# Side-chain replacements in a minibinder for a Rhodobacterales nuclease

The target is a nuclease from Rhodobacterales, possibly a single domain of it.

Target sequence: MPGWTDREGPIHRDVLRVLRDRVPDAIVHHSPNEFGMSGAAIARQIAKHKNMGMVPGFPDLVVFAPEDVMFFEVKAEGGTLTGHQKTFRDHAEGMGYRFAVVRSADDAKAALSEWGY

Starting binder: SARDEFERLFKIVDKKAHAKGVSWLPKILDAIKNIVLSKGRKMGDPDGTAPYNTVSAVARDIISILN

Co-folded model of the target and the binder:
Amino acid sequence: MPGWTDREGPIHRDVLRVLRDRVPDAIVHHSPNEFGMSGAAIARQIAKHKNMGMVPGFPDLVVFAPEDVMFFEVKAEGGTLTGHQKTFRDHAEGMGYRFAVVRSADDAKAALSEWGY
Amino acid sequence: SARDEFERLFKIVDKKAHAKGVSWLPKILDAIKNIVLSKGRKMGDPDGTAPYNTVSAVARDIISILN
């Protein structure tokens, strides 16, 4: 089994399912721990895992829709936003985009309903 | 440079998005770049290396989705 976070992986999968159902025209970016990478691409990704200059706090999921950008941060039970994640949220919301912390499919559904999806 | 790599990927996204009828997508990616660059400047990364690396990962995923 791939070595993802134990509690966040299933939540990611459930949230992606909700997004596909509720916003079928959207393009969804998911964090690239994906199974489809070649051996060389995987090796390069591992080398870059050495904390090589990504903006901390960038959200787990980005939903691209024709008139909206929706960011989702997936947290296991008890997880909270880091300072970097809060800073990203504040910037995104300040520019008129949507941000939600989700711990379940139901959280994702609630957020989407509030935004009109 | 990190900027040059993102600009290369952005051109690919732009072409593929138009071919697939989602021509609104490059504008959104540019908006996300600006959010991330703004955060990077506040973190003392004025050249935008971490911001551009971050949005390049997004761009690569979009390219894969649009293939």
């Amino acid at each position: 089994m791939p070595g993802w976070t134990d509690r966040e992986g299933p939540i990611h999968r459930d949230v992606l399912r909700v997004l596909r159902d509720r916003v079928p025209d959207a393009i969804v970016h998911h964090s690239p721990n994906e199974f489809g990478m070649s051996g060389a691409a995987i090796a390069r990704q591992i080398a870059k895992h050495k904390n090589m200059g990504m903006v901390p706090g960038f959200p787990d999921l980005v939903v691209f829709a024709p008139e909206d950008v929706m960011f989702f941060e997936v947290k296991a039970e008890g997880g909270t936003l880091t300072g970097h994640q809060k800073t990203f949220r504040d910037h995104a919301e300040g520019m008129g985009y949507r941000f939600a912390v989700v711990r379940s499919a139901d959280d994702a559904k609630a957020a989407l309903s509030e935004w009109g999806y | 440079s990190a900027r040059d790599e993102f600009e290369r990927l952005f051109k690919i996204v732009d072409k593929k998005a138009h071919a697939k009828g989602v021509s609104w997508l490059p504008k959104i990616l540019d908006a996300i770049k600006n959010i991330v660059l703004s955060k990077g400047r506040k973190m003392g990364d004025p050249d935008g290396t971490a911001p551009y690396n971050t949005v390049s990962a997004v761009a690569r995923d979009i390219i894969s989705i649009l293939n």

Nothing here is measured: every structure and every effect on binding is a computed prediction.

## Round 1: A50M

Ala50, in the binder's third helix, rests against target Met54 and Val55. How is A50M expected to bind relative to the starting design?

Result: Likely comparably, so the start remains the working design. Methionine keeps both partners and reaches target Gly53, but the extra contact with this loop seems to add little.

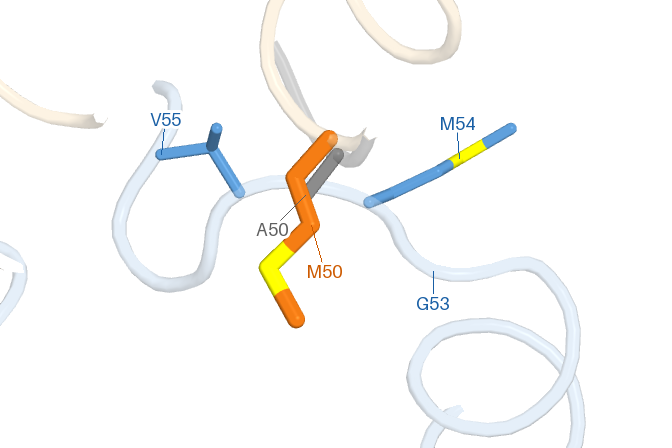
A50M beside target Gly53, Met54 and Val55, with the old side chain gray, the new one orange and target residues blue. Throughout, dashed lines are the polar contacts of just the one model drawn; the description keeps to bonds found in a majority of the models.

## Round 2: V58Q

Binder Val58, in helix 3, sits against target His29, Phe58 and Phe64. Does binding get worse or better with V58Q?

Result: Worse, most likely, and valine stays. The variant cannot be placed reliably on the target. A polar amide may be a poor substitute for hydrocarbon beside two phenylalanine rings.

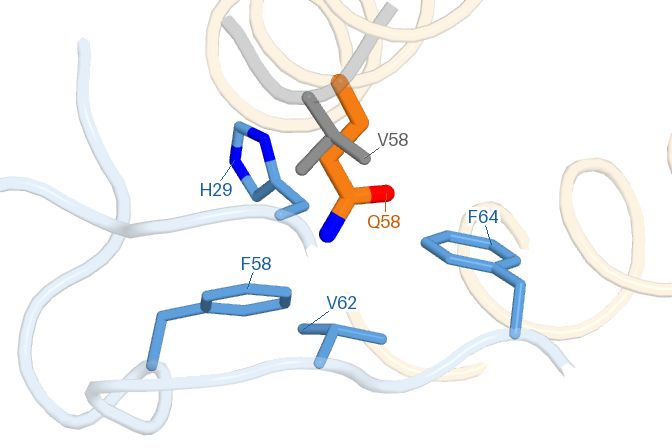
V58Q with target His29, Phe58, Val62 and Phe64.

## Round 3: V58H

Does V58H, at the same valine facing target His29, Phe58 and Phe64, weaken or strengthen the association?

Result: It is predicted to weaken it and is set aside. The model gives no dependable contacts, but histidine is larger and more polar than valine, and either property could disturb the fit.

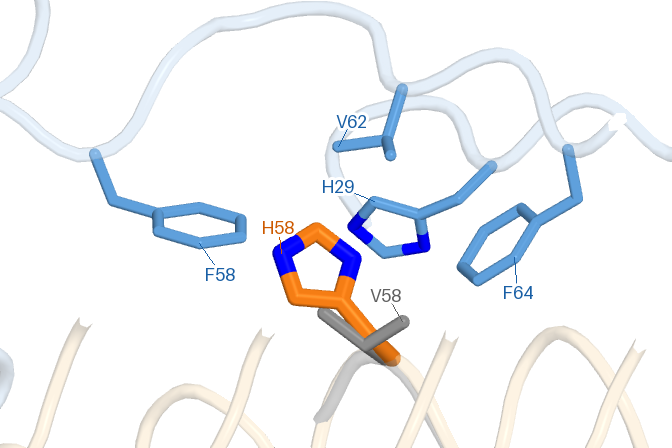
V58H laid onto the working design's pose, near target His29, Phe58 and Phe64.

## Round 4: I32H

Ile32, in the binder's second helix, touches target Phe58, Phe64 and Val69. What is the predicted effect of I32H on binding?

Result: Negative. Isoleucine stays. The variant's bound arrangement is uncertain, though burying a polar ring among these hydrophobic residues would plausibly cost hydrogen bonds to water without replacing them.

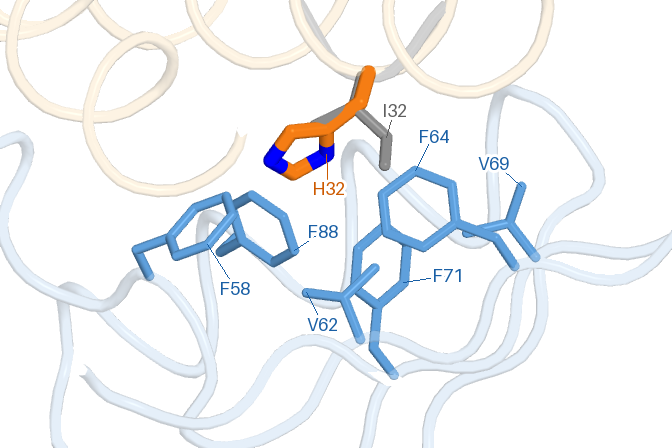
I32H overlaid on the working design's pose, among target Phe58, Phe64, Val69 and Phe71.

## Round 5: T54I

Binder Thr54, in helix 3, hydrogen-bonds to the backbone of target Val55 and lies against that residue and Phe58. What happens when the binder carries T54I?

Result: Predicted binding deteriorates, so threonine is kept. No trustworthy placement emerges. Isoleucine adds bulk and lacks a hydroxyl, which may cost the bond to the target loop.

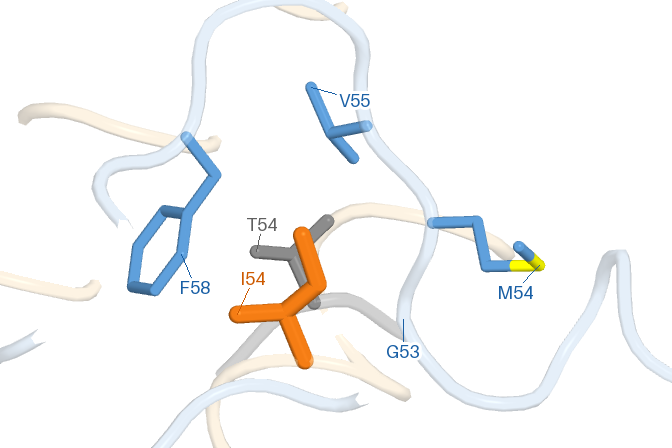
T54I beside target Met54, Val55 and Phe58.

## Round 6: I28R

Binder Ile28, in helix 2, contacts target Phe64 and Val69. Is binding tighter or looser after I28R?

Result: Much tighter, by prediction, and I28R enters the working design. Arginine keeps both contacts, reaches target Glu67 and hydrogen-bonds to the backbone of target Pro66. Its long stem probably preserves the packing while its tip engages the loop, where the acidic surroundings may also help.

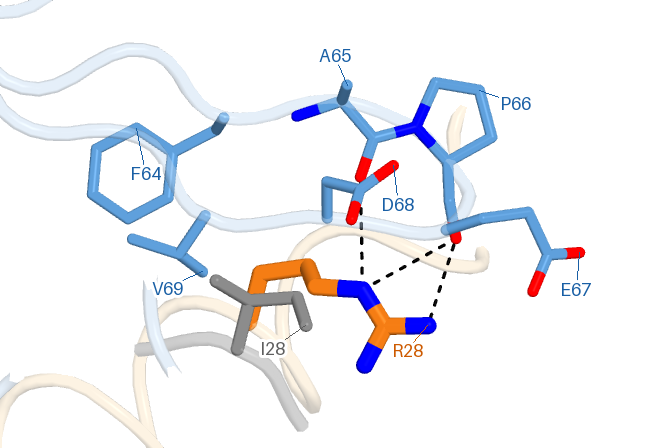
I28R with target Phe64, Pro66, Glu67 and Val69.

## Round 7: I65E

Binder Ile65, near the end of helix 3, leans on target Ile27. What binding outcome is expected for I65E?

Result: Likely greatly impaired relative to the working design, which keeps isoleucine. Glutamate still touches target Ile27, while binder Ile32 loses a contact with target Val62. The probable cost is a charge placed against a hydrophobic side chain.

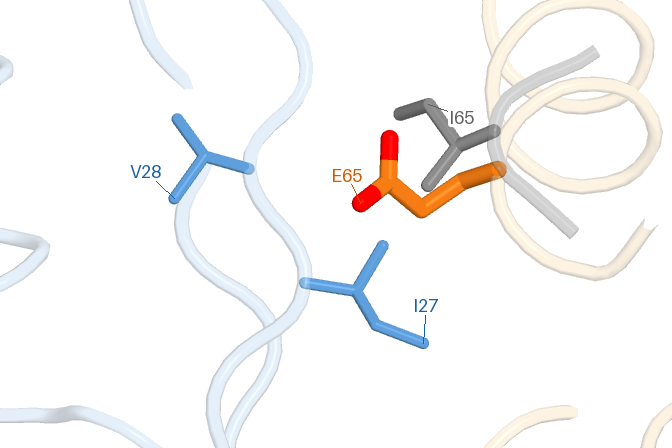
I65E next to target Ile27 and Val28.

## Round 8: P51A

Binder Pro51, early in helix 3, meets target Val55. Does P51A make binding worse or better?

Result: Most likely neither, and proline stays. Alanine only grazes target Val55. In the model, binder Val36 gains contact with that residue as binder Thr54 loses it, so small shifts may cancel out.

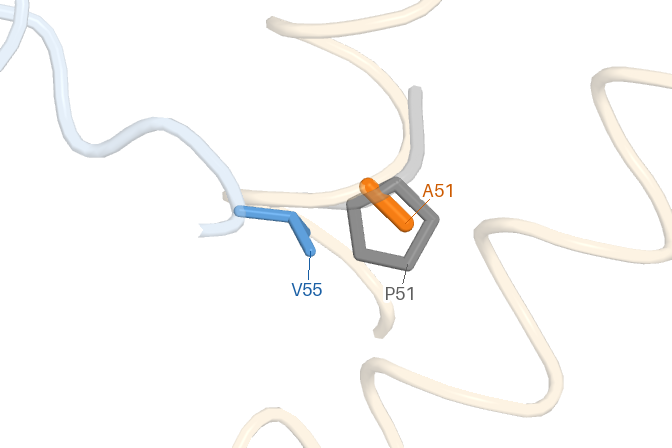
P51A beside target Val55.

## Round 9: N53W

In the working design, Asn53 of helix 3 hydrogen-bonds to the backbone of target Met52. Does N53W weaken or strengthen the association?

Result: It is predicted to do neither and is not adopted. Tryptophan gives up the bond and lies against target Met52 instead, apparently an even trade.

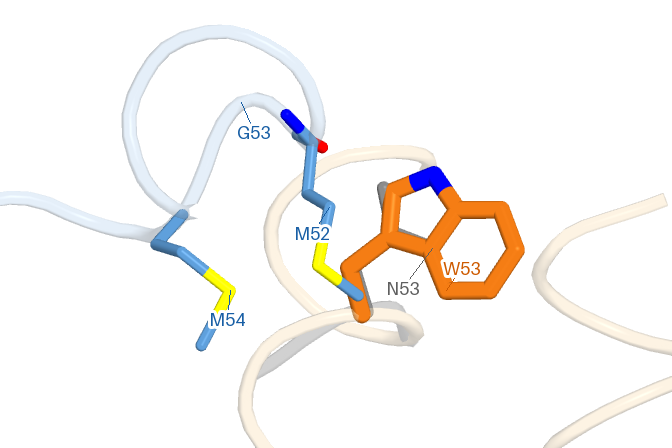
N53W with target Met52, Gly53 and Met54.

## Round 10: R28E

Binder Arg28 touches target Phe64, Glu67 and Val69 and bonds to the backbone of Pro66. Briefly, what is the predicted effect of R28E on binding?

Result: Strongly negative. Arginine stays. Glutamate has the same packing partners, but its hydrogen bond goes to the backbone of target Glu67. Repulsion from the target's Glu67 and Asp68 is a likely cause, along with the lost Pro66 bond.

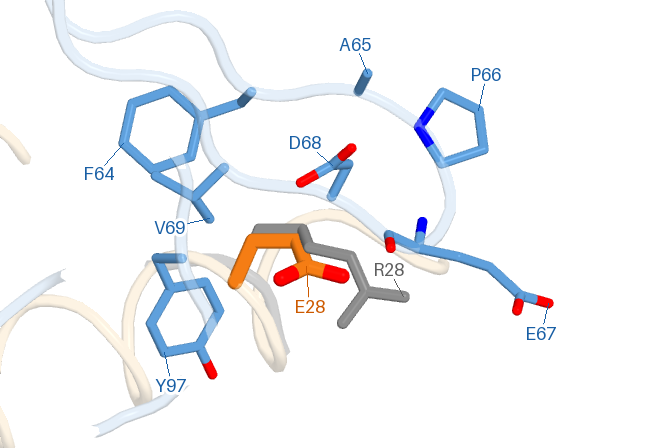
R28E among target Phe64, Pro66, Glu67, Asp68 and Val69.

## Round 11: R28W

What happens to binding when R28W replaces that same arginine beside the target's Pro66 loop?

Result: It probably stays level, and arginine is retained. Tryptophan contacts target Phe64, Glu67, Asp68, Val69 and Tyr97 and bonds to the backbones of Ala65 and Pro66, while binder Ile32 and Ile35 lose some packing. A positive charge thus seems optional. Arginine and tryptophan share reach and a hydrogen-bond donor, and both isoleucine and glutamate lack that donor.

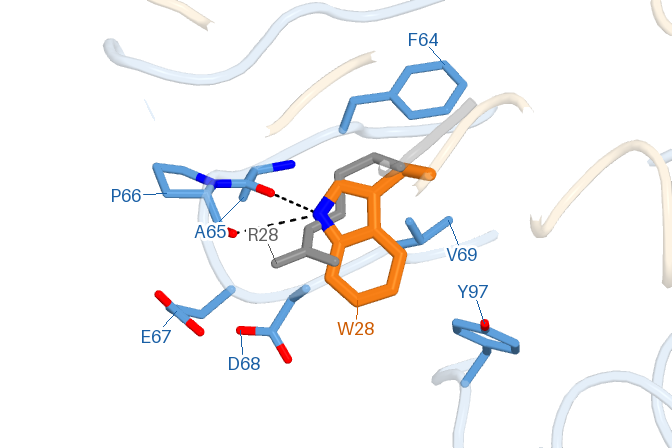
R28W with target Phe64 through Val69, and Tyr97.

## Round 12: V22F

Val22, in a binder loop, touches target Ile27. Is binding tighter or looser after V22F?

Result: Neither, really, in the prediction, so valine stays. Phenylalanine meets the same residue and finds no other partner, which may explain why its size brings no gain.

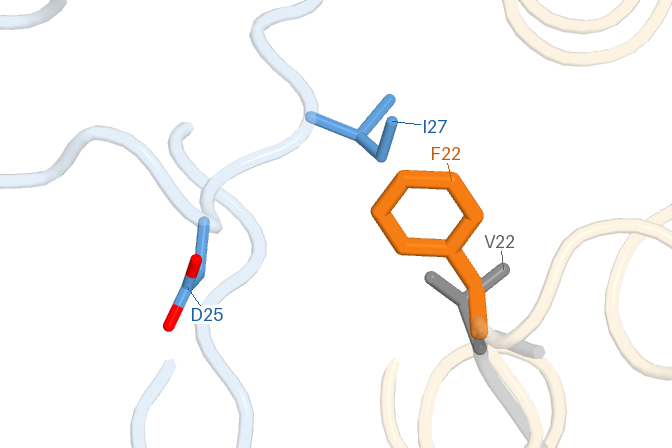
V22F near target Asp25 and Ile27.

## Round 13: I65M

Binder Ile65 has target Ile27 as its partner. How is I65M expected to compare with the working design?

Result: Binding is likely comparable, and isoleucine is kept. Methionine touches target Ile27 and also Val28. Set beside the glutamate variant, this suggests that hydrophobic character matters more here than exact shape.

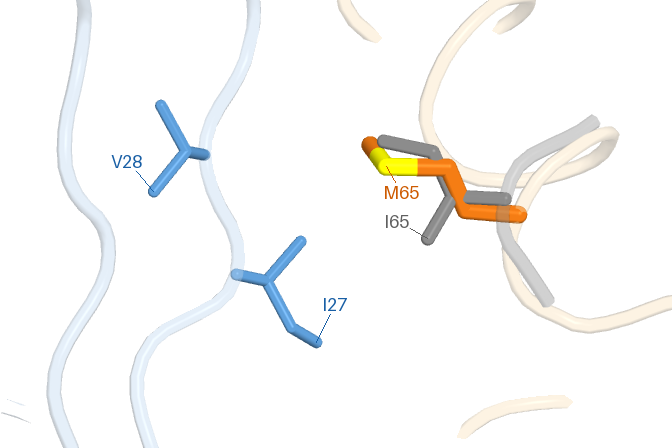
I65M beside target Ile27 and Val28.

## Round 14: A50T

In the working design, Ala50 lies against target Gly53 and Met54. Does binding get worse or better with A50T?

Result: Most likely neither, so alanine stays. Threonine contacts target Met54 and Val55. With methionine also neutral, this position appears tolerant of both size and mild polarity.

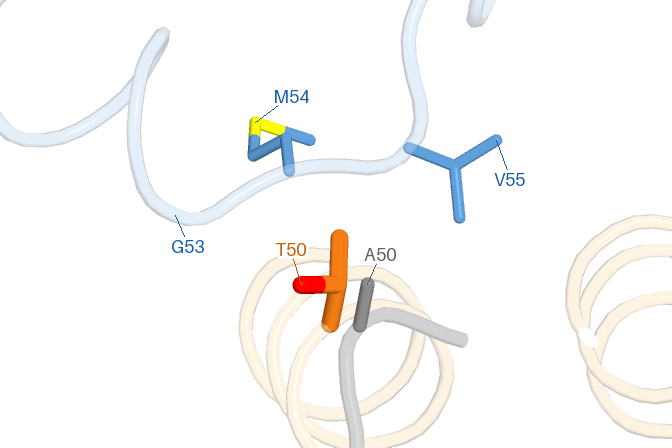
A50T with target Gly53, Met54 and Val55.

## Round 15: I32L

Binder Ile32 now nestles among target Phe58, Val62, Phe64, Val69 and Phe71. Does I32L weaken or strengthen the association?

Result: It is predicted to strengthen it, and I32L joins I28R in the working design. Leucine keeps the three phenylalanines and leaves the valines. Nearby, the backbone of binder Ile35 gains a hydrogen bond to target His91, while binder Lys39 loses one to the backbone of target Pro56. These mixed changes do not settle the cause. Leucine, nonpolar unlike histidine, may simply fit the rings better by branching farther from the backbone than isoleucine.

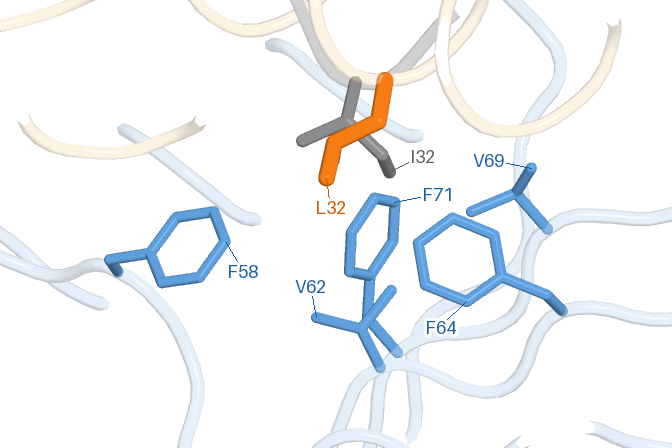
I32L among target Phe58, Val62, Phe64, Val69 and Phe71.

## Round 16: L25R

Binder Leu25, in helix 2, covers target Ile27 and Phe64. In short, what is the expected effect of L25R on binding?

Result: Strongly negative. Leucine stays. Arginine still touches target Ile27 and bonds to the backbone of target Asp25, but loses Phe64. The new bond apparently cannot repay the lost hydrophobic packing.

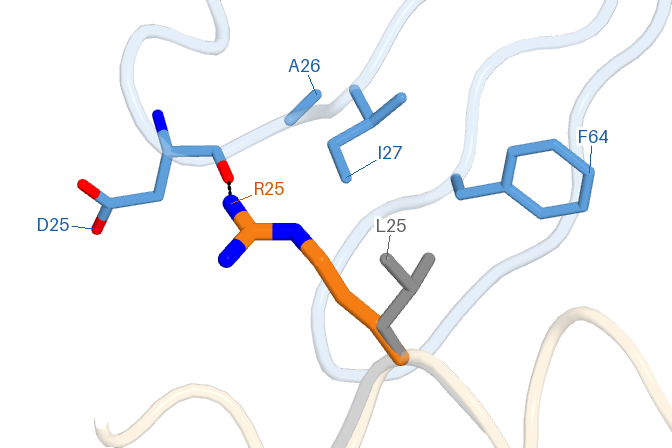
L25R with target Asp25, Ile27 and Phe64.

## Round 17: V58R

Binder Val58 still faces target His29, Phe58 and Phe64. What happens when the binder carries V58R?

Result: Predicted binding deteriorates sharply, and valine remains. Arginine's contacts cannot be assigned with confidence. All three replacements tried here are larger and more polar than valine, so crowding and burial of polar groups are both possible causes.

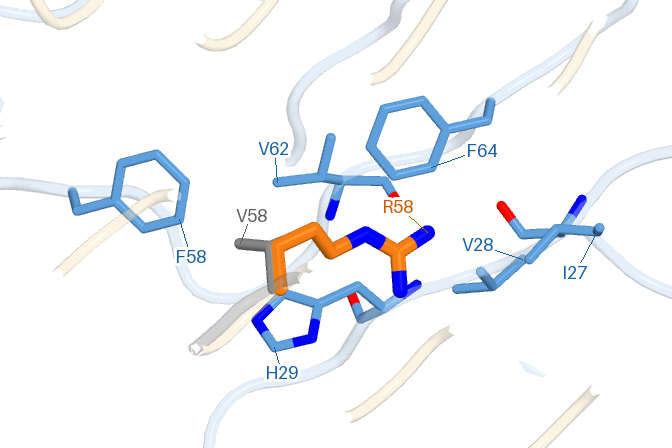
V58R superimposed on the working design's pose, near target Ile27, His29, Phe58 and Phe64.

## Round 18: K39A

Binder Lys39, in helix 2, runs along target Thr87 and His91, and its backbone hydrogen-bonds to that histidine. Is binding tighter or looser after K39A?

Result: Neither, as modelled, and lysine is kept. Alanine touches only His91, while binder Ile35 picks up target Phe88 and binder Met43 picks up target Val55. The lysine may contribute little, or its neighbours may compensate.

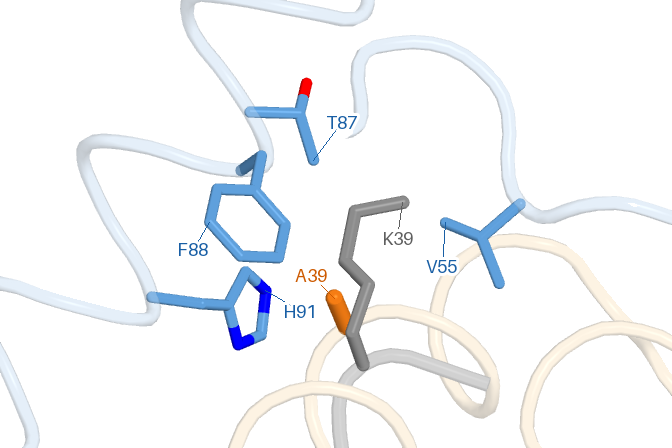
K39A beside target Val55, Thr87, Phe88 and His91.

## Round 19: I62L

Binder Ile62, in helix 3, contacts target Phe64. What is the expected binding outcome of I62L?

Result: Likely comparable to the working design, which is unchanged. Leucine keeps that contact, and binder Val22 and Trp24 come to touch target Ile27. Either branching pattern seems to serve here.

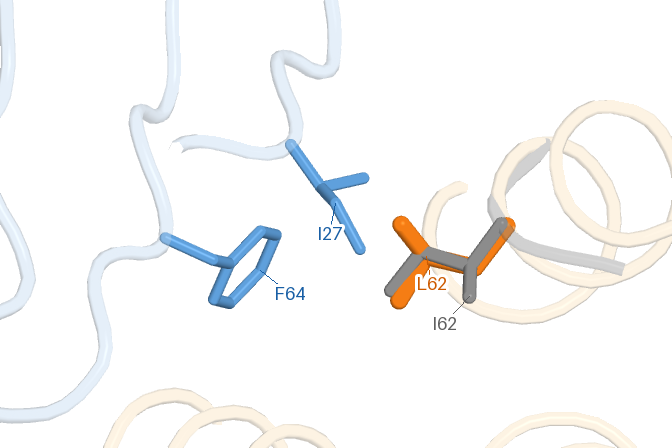
I62L near target Ile27 and Phe64.

## The design with I28R/I32L

The best design overall carries I28R/I32L and is predicted to bind far better than the start, with a confidently modelled interface.

Final binder: SARDEFERLFKIVDKKAHAKGVSWLPKRLDALKNIVLSKGRKMGDPDGTAPYNTVSAVARDIISILN

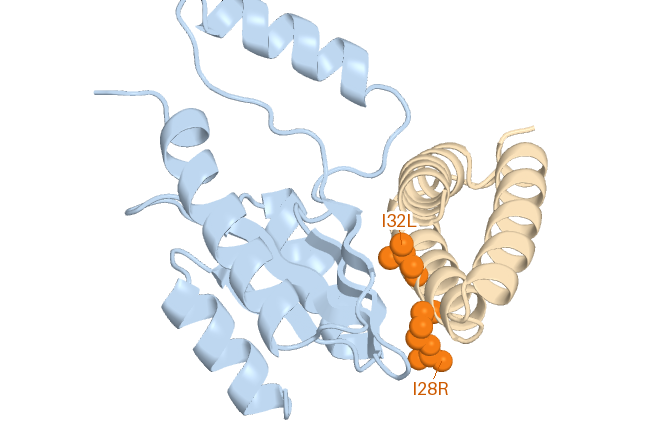
The whole final complex, with the target pale blue, the binder pale orange and the I28R/I32L side chains as orange spheres.

## What does this target want from a binder?

The predictions favor hydrophobic side chains from binder helices 2 and 3 over target Ile27, Phe58, Phe64 and Phe71. On the binder, that means leucine at 25 and 32, compact valine at 58, isoleucine or leucine at 62, and isoleucine or methionine at 65. Binder Trp24, Ile35 and Val36 extend this surface and Asp61 bonds to target His29, though none of these is varied.

Around that core, the models favor threonine at binder position 54, bonded to the backbone of target Val55, and a large hydrogen-bond donor, arginine or tryptophan, at position 28. The bond from Arg28 to target Pro66 is absent from the final model, so that explanation remains tentative. Binder positions 22, 39, 50, 51 and 53 accept the replacements tried without predicted gain.

The predictions disfavor glutamate at binder positions 28 and 65, arginine at 25, histidine at 32, isoleucine at 54 and larger polar residues at 58. They favor adding a polar contact only where the hydrophobic packing beneath it survives.